Engineer: Which surface of the target, a DUF3969 family protein from Hymenobacter, does our nanobody cover?

Analyst: A mostly helical face with an adjoining loop, where acidic side chains flank a hydrophobic patch. All structures and binding effects here are computed predictions, not measurements.

Engineer: The target sequence is MSAPFRLVLDASSYKQLVLALSEDASATFLQQPSDLPHHQKELLLSRHQAEAILDALEDLLCIKGITNGEINAYGMWLEPLINLINEPLQD

The starting nanobody, our first incumbent, is QVQLQESGGGLVQAGGSLRLSCAASGTIDGILGMGWYRQAPGKEREFVATIFYYRRIKYADSVKGRFTISRDNAKNTVYLQMNSLKPEDTAVYYCAVLRRSISGGSRLELYWGQGTQVTVSS

Backbone model:
């Protein structure tokens, strides 16, 4: 069994993540982060949970983040969150 | 500027197959994903399939099991294999590239091909 996947976010990114996934019932594990210094939040996730978050965000980007052939404000809002989660998943 | 060259569209009978290709050139560093959208007359452009740089693949529910997206990284080319085609698949198919600009502080850029017509007759 691998170590937990550790996701460290600043408080604003954490709020964005919770808001983006607020209607996803499978994401309730996001509701209890640990507090760290310098306004940061820590989430300890299984790799499966981290991949589920990324999958949900990418679905939102593809389906709702593009309007009339342009990346809309929602898509631009999602993209930094996708990067934050995707980057550590790259072994 | 990314340039997209699409090919592979055409007329096919229901149940048939087509393979679309889209080659990206120009400023191709920073590509996050490549994919396909489609637009039928009188409808909004809708998502079909995307393959992200790290091999995550997404499909619209209406095409799952029938369409397969793949990518040739050496050629910066994405393919859409479309099997078991139905008349409702009739649309102009657009290649899309999502790119992150490295010079402007992580801005997303979305590039489109000119589109290729796919017509599925009954």

Numbering runs sequentially along each chain, not by an antibody scheme. Would the first trial, Arg100Tyr in CDR3, hurt the binder's grip?

Analyst: No, predicted binding holds about steady. Arg100 forms a salt bridge with target Glu79 and a hydrogen bond to Asn83. Tyrosine instead rests against both, which may compensate. The incumbent stays.

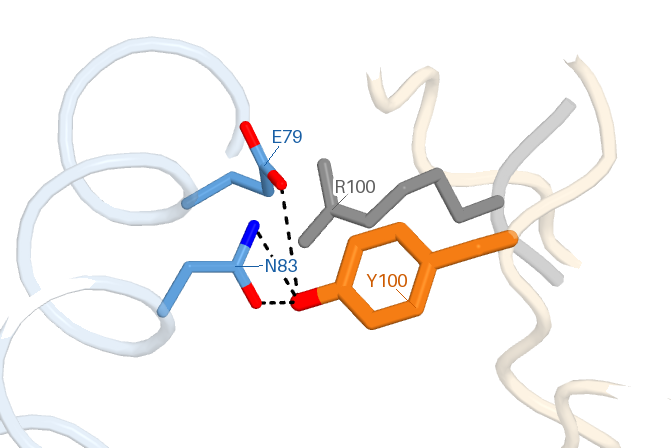
Arg100Tyr beside target Glu79 and Asn83, with the old side chain gray, the new one orange and target residues blue. Throughout, dashed lines are the polar contacts of just the one model drawn; a bond that most other predictions lack is treated as absent in the text.

Engineer: Does the binder attach better with Leu32Ile in CDR1, Arg55Gly in CDR2, and Gly105Pro and Glu109Val in CDR3?

Analyst: Yes, far better in the prediction, so all four carry forward. Ile32 reaches target Glu79, where leucine has no stable contact, while the other three make no lasting contact. Elsewhere, binder Phe52 gains target Leu61, Tyr54 hydrogen-bonds to Glu58, and Arg56 pairs with Asp55, though a few contacts lapse. No single substitution can take the credit.

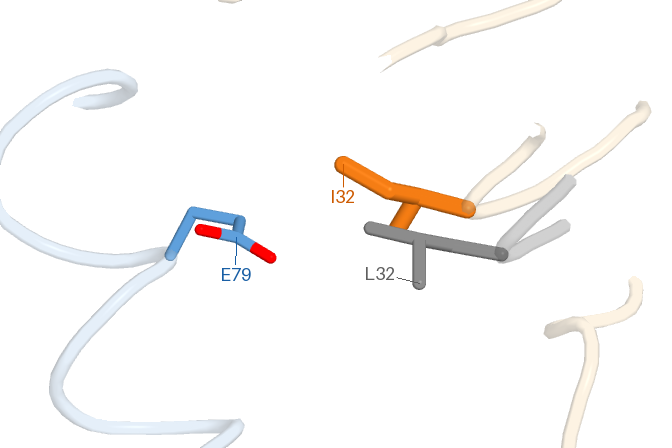
Leu32Ile beside target Glu79.

Engineer: Are Tyr53Asn and Tyr54Phe in CDR2, with Leu98Phe and Leu108Phe in CDR3, likely to hurt the interaction?

Analyst: Yes, they likely do. Phe98 and Phe108 find new hydrophobic partners, including target Leu61, but both leave Ile71. Phe54 loses the hydrogen bond to target Glu58, and Asn53 gives up a glancing contact. The previous trial's gains at binder Ile32, Phe52 and Arg56 also disappear, so we keep the incumbent.

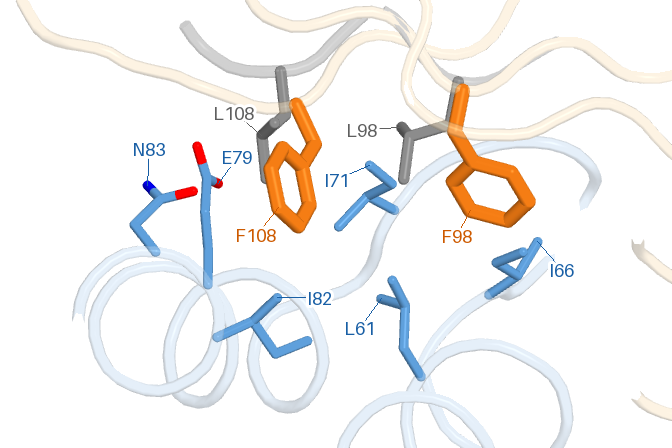
Leu108Phe and Leu98Phe near target Leu61, Ile66, Ile71 and Glu79, with the old binder overlaid on the new pose.

Engineer: True or false: Leu110Lys, in CDR3, binds less tightly than the incumbent.

Analyst: True, far less tightly by prediction. Leu110 lies against Ile66 and Glu70 in the target's loop, and with lysine no reliable binding arrangement emerges. Despite the nearby glutamate, this spot seems to need a hydrophobic side chain.

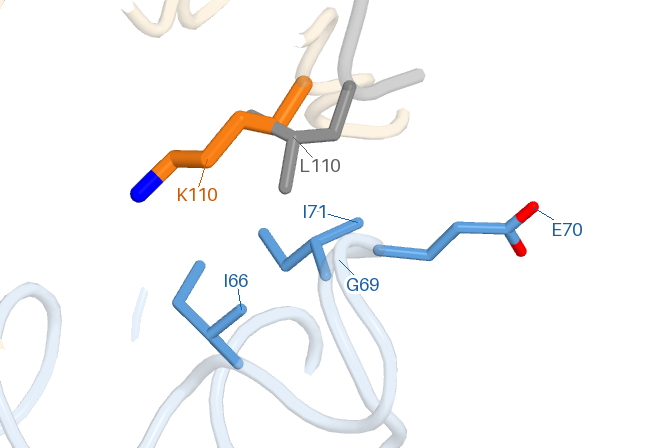
Leu110Lys near target Ile66, Gly69, Glu70 and Ile71.

Engineer: Would combining Tyr54Ile, Arg100Val, Leu108Ala and Leu110Val hurt the grip?

Analyst: Yes, predicted binding falls sharply, with no dependable pose. The set removes the groups that bond to target Glu58 and Glu79, and shortens the leucines covering Ile66, Ile71 and Met76. Their separate costs are unknown.

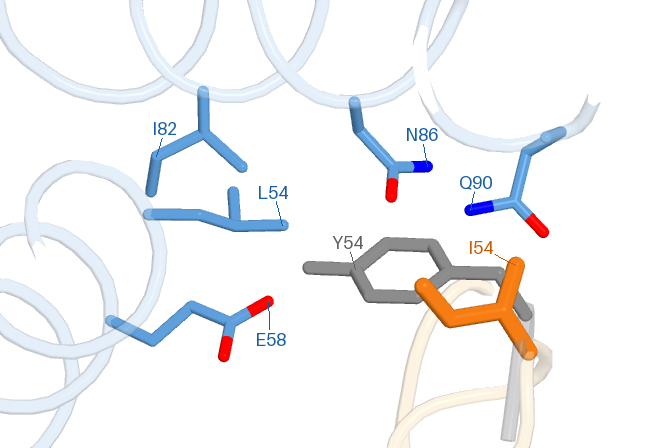
Tyr54Ile near target Glu58, Ile82 and Asn86.

Engineer: Does the binder attach better after Ile32Ala?

Analyst: No, it is predicted to attach less well. Alanine loses isoleucine's contact with target Glu79, presumably for lack of reach, and binder Lys58 loses its salt bridge to target Glu58. That suggests Ile32 helps seat the interface.

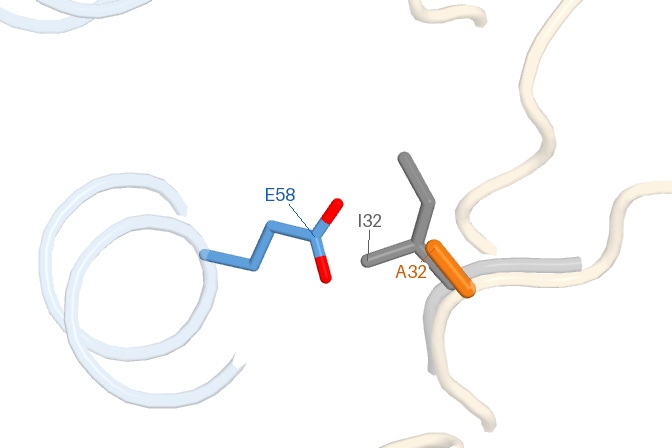
Ile32Ala near target Glu58, with the old binder overlaid on the new pose.

Engineer: Is Leu98Tyr likely to hurt the interaction?

Analyst: Yes, it likely hurts. Tyrosine keeps leucine's contact with target Ile71 and adds Leu61 and Ile66. But binder Ile32 leaves target Glu79, Arg56 loses its salt bridge to Asp55, and Leu108 leaves Met76. The ring may gain its contacts by displacing others.

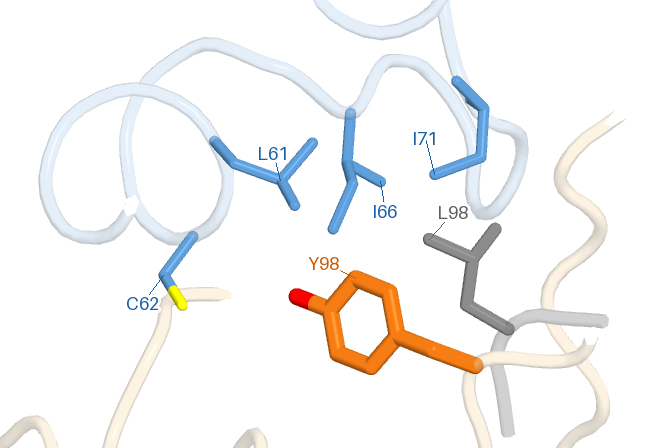
Leu98Tyr among target Leu61, Cys62, Ile66 and Ile71.

Engineer: True or false: Thr50Val and Phe52Leu in CDR2, with Leu98Trp and Arg100Thr, loosen binding.

Analyst: True, according to the prediction. Val50 only grazes target Cys62, Leu52 gives up Leu61 and Cys62, and Thr100 loses Glu79. Trp98 spreads across the hydrophobic patch, yet binder Ile32 and Arg56 lose the same contacts as in both earlier trials with a ring at 98. Blame cannot be divided here, and the incumbent stands.

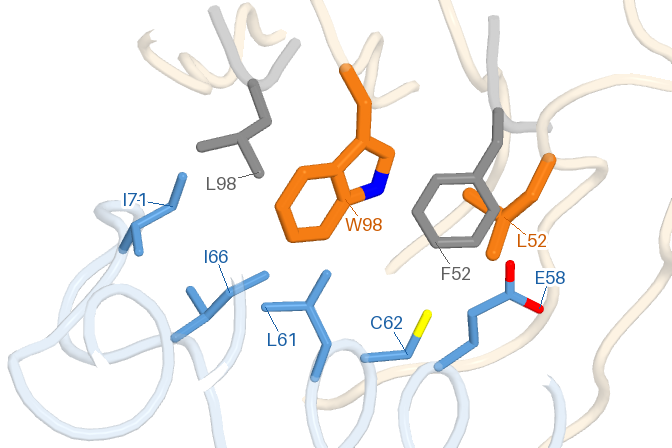
Phe52Leu and Leu98Trp near target Glu58, Leu61, Cys62, Ile66 and Ile71.

Engineer: Would Phe52Tyr hurt the grip?

Analyst: Yes, it is expected to weaken binding greatly. Phe52 nestles against target Glu58, Leu61 and Cys62. Tyrosine gains a hydrogen bond to the Glu58 backbone but loses the other two residues. The hydroxyl probably pushes the ring out of a snug, nonpolar seat.

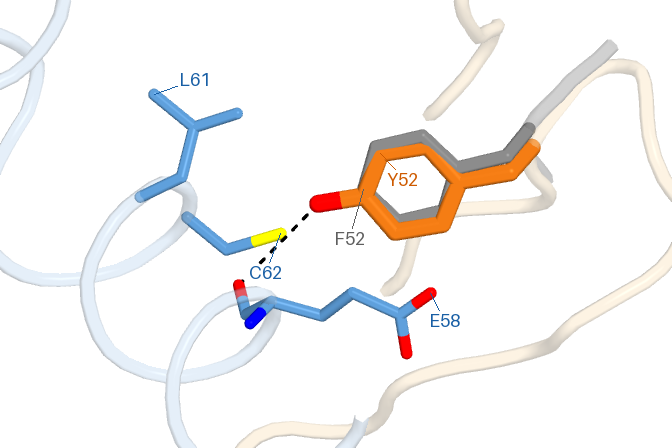
Phe52Tyr beside target Glu58, Leu61 and Cys62.

Engineer: Does the binder attach better with Phe52Val, Arg56Asp, Lys58Asn and Leu108Glu?

Analyst: No, far less well in the prediction, and its placement becomes uncertain. In the incumbent, Arg56 and Lys58 in CDR2 pair with the target's acidic cluster of Asp55, Glu58 and Asp59. This set removes both positive charges, brings negative ones to an acidic surface, and cuts back hydrophobic coverage. Any of these could contribute.

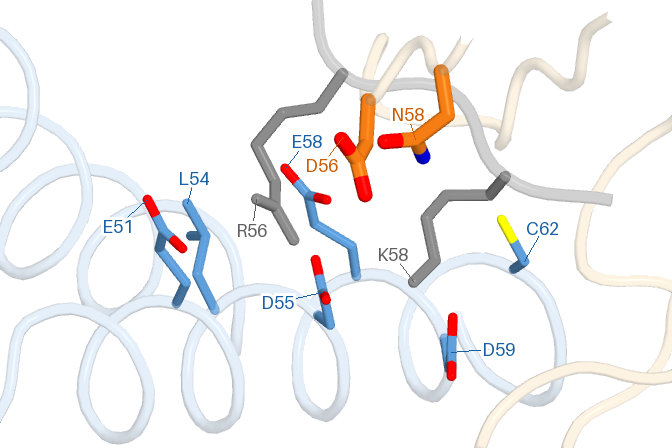
Arg56Asp and Lys58Asn near target Asp55, Glu58 and Asp59.

Engineer: Is Phe52Asp likely to hurt the interaction?

Analyst: Yes, the predicted loss is large, and no credible pose remains. Aspartate probably cannot cover target Leu61 and Cys62 as the ring does, and it would put a negative charge beside Glu58.

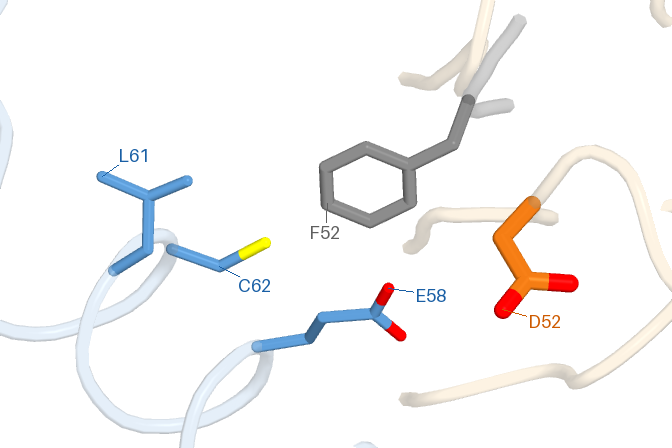
Phe52Asp beside target Glu58, Leu61 and Cys62.

Engineer: True or false: Tyr54Phe alone binds less tightly than the incumbent.

Analyst: True, the modelled binding is far weaker. Without the hydroxyl's hydrogen bond, the ring leaves target Glu58 and Asn86 for Gln90, and binder Lys58 loses its salt bridge to Glu58. The hydroxyl appears to anchor this region. The contacts don't explain why the earlier combination containing this substitution suffers less.

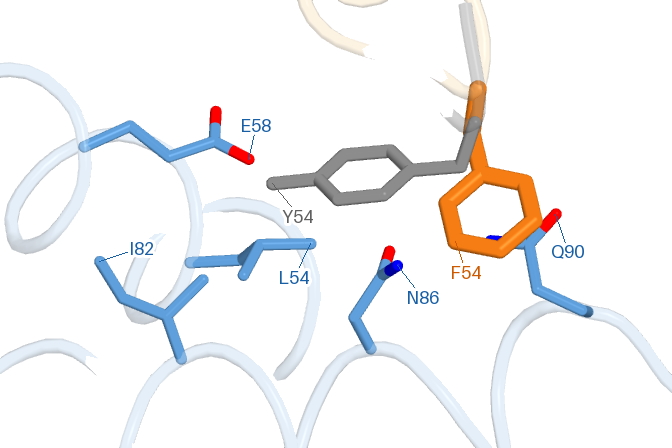
Tyr54Phe near target Glu58, Asn86 and Gln90.

Engineer: Would Gly30Asn, in CDR1, hurt the grip?

Analyst: No, computed binding stays about level. Neither residue has a lasting contact with the target, which probably explains the indifference. We keep glycine.

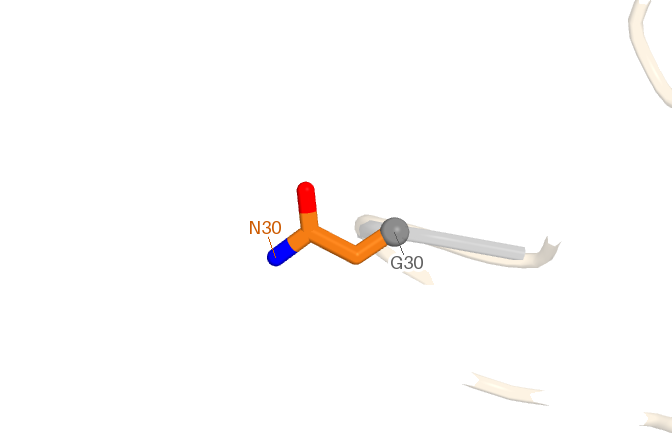
Gly30Asn, with no target residue close enough to be drawn.

Engineer: Does the binder attach better after Gly33Phe, also in CDR1?

Analyst: Yes, it is predicted to attach better, and it becomes the incumbent. Glycine has no stable contact, whereas phenylalanine reaches target Leu61 with no contacts lost elsewhere. The ring seems to fill free space over the hydrophobic patch.

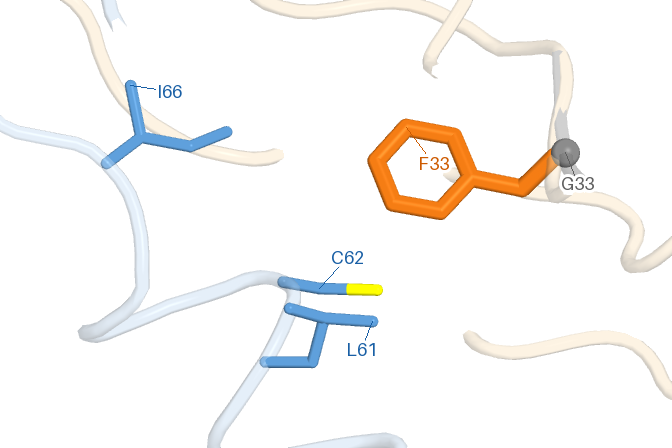
Gly33Phe near target Leu61, Cys62 and Ile66.

Engineer: Is Lys58Leu likely to hurt the interaction?

Analyst: Yes, it likely does. Lysine forms salt bridges with target Asp55, Glu58 and Asp59, plus a hydrogen bond to the Asp55 backbone. Leucine merely leans on Asp59 and Ile63. The binder shifts, and both Phe33 and Phe52 come off target Leu61, so the charge probably helps hold the pose.

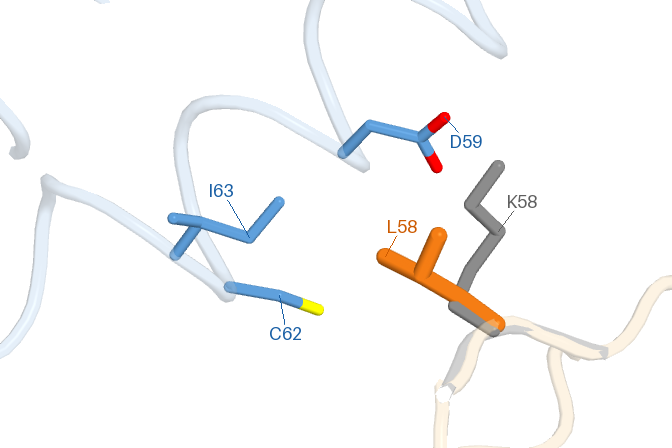
Lys58Leu near target Asp59, Cys62 and Ile63, with the old binder overlaid on the new pose.

Engineer: True or false: Arg56His binds less tightly than the incumbent.

Analyst: False; predicted binding is roughly equal. Histidine gives up the salt bridges to target Asp55 and Glu58, but still touches Leu54 and Glu58 and hydrogen-bonds to the latter. That apparently suffices, though with no gain we keep arginine.

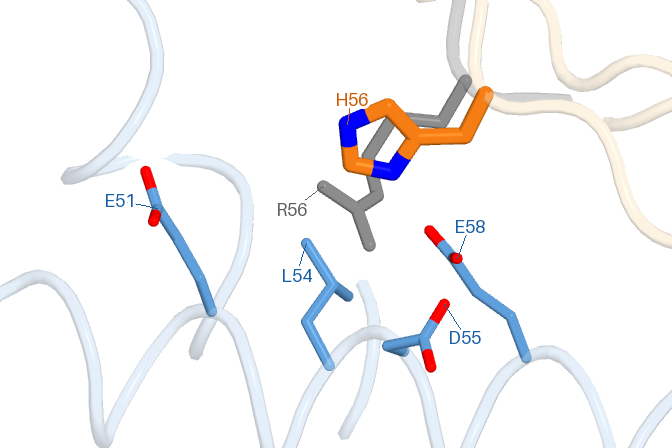
Arg56His near target Leu54, Asp55 and Glu58.

Engineer: Which design is best overall?

Analyst: The one carrying Leu32Ile, Gly33Phe, Arg55Gly, Gly105Pro and Glu109Val. It is predicted to bind far better than the start, with a confidently modelled interface.

Its sequence is QVQLQESGGGLVQAGGSLRLSCAASGTIDGIIFMGWYRQAPGKEREFVATIFYYGRIKYADSVKGRFTISRDNAKNTVYLQMNSLKPEDTAVYYCAVLRRSISGPSRLVLYWGQGTQVTVSS

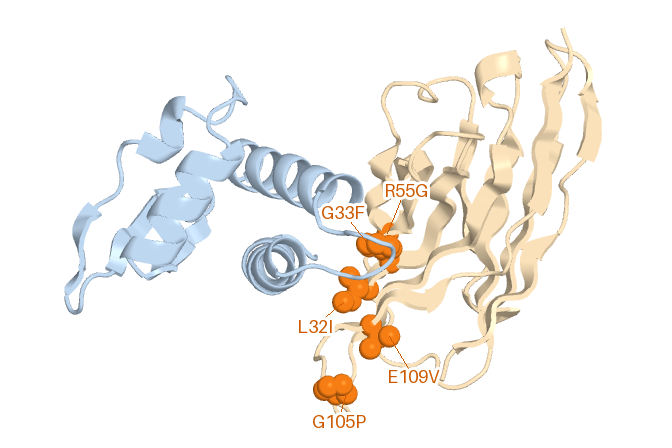
The whole final complex, with the target pale blue, the binder pale orange and side chains that differ from the start as orange spheres.

Engineer: What does this target want from a binder?

Analyst: The predictions favor well-fitted nonpolar side chains over the target's Leu61, Cys62, Ile66 and Ile71: phenylalanine at binder positions 33 and 52, and leucine at 98 and 110. Leu108 also lies there, though it is never varied alone. Framework Tyr37, Phe47 and Trp112 add further contacts, all untested.

At the acidic edges, the predictions favor Lys58 facing the target's aspartates, the Tyr54 hydroxyl on target Glu58, and Ile32 against target Glu79. Binder positions 56 and 100 are more forgiving, accepting histidine and tyrosine respectively in place of arginine.

They argue against a hydroxyl or negative charge at binder position 52, lysine at 110, aromatic bulk at 98, shrinking Ile32, and stripping the polar groups from Tyr54 or Lys58. Extra hydrophobic contact looks most useful when it leaves the existing contacts in place.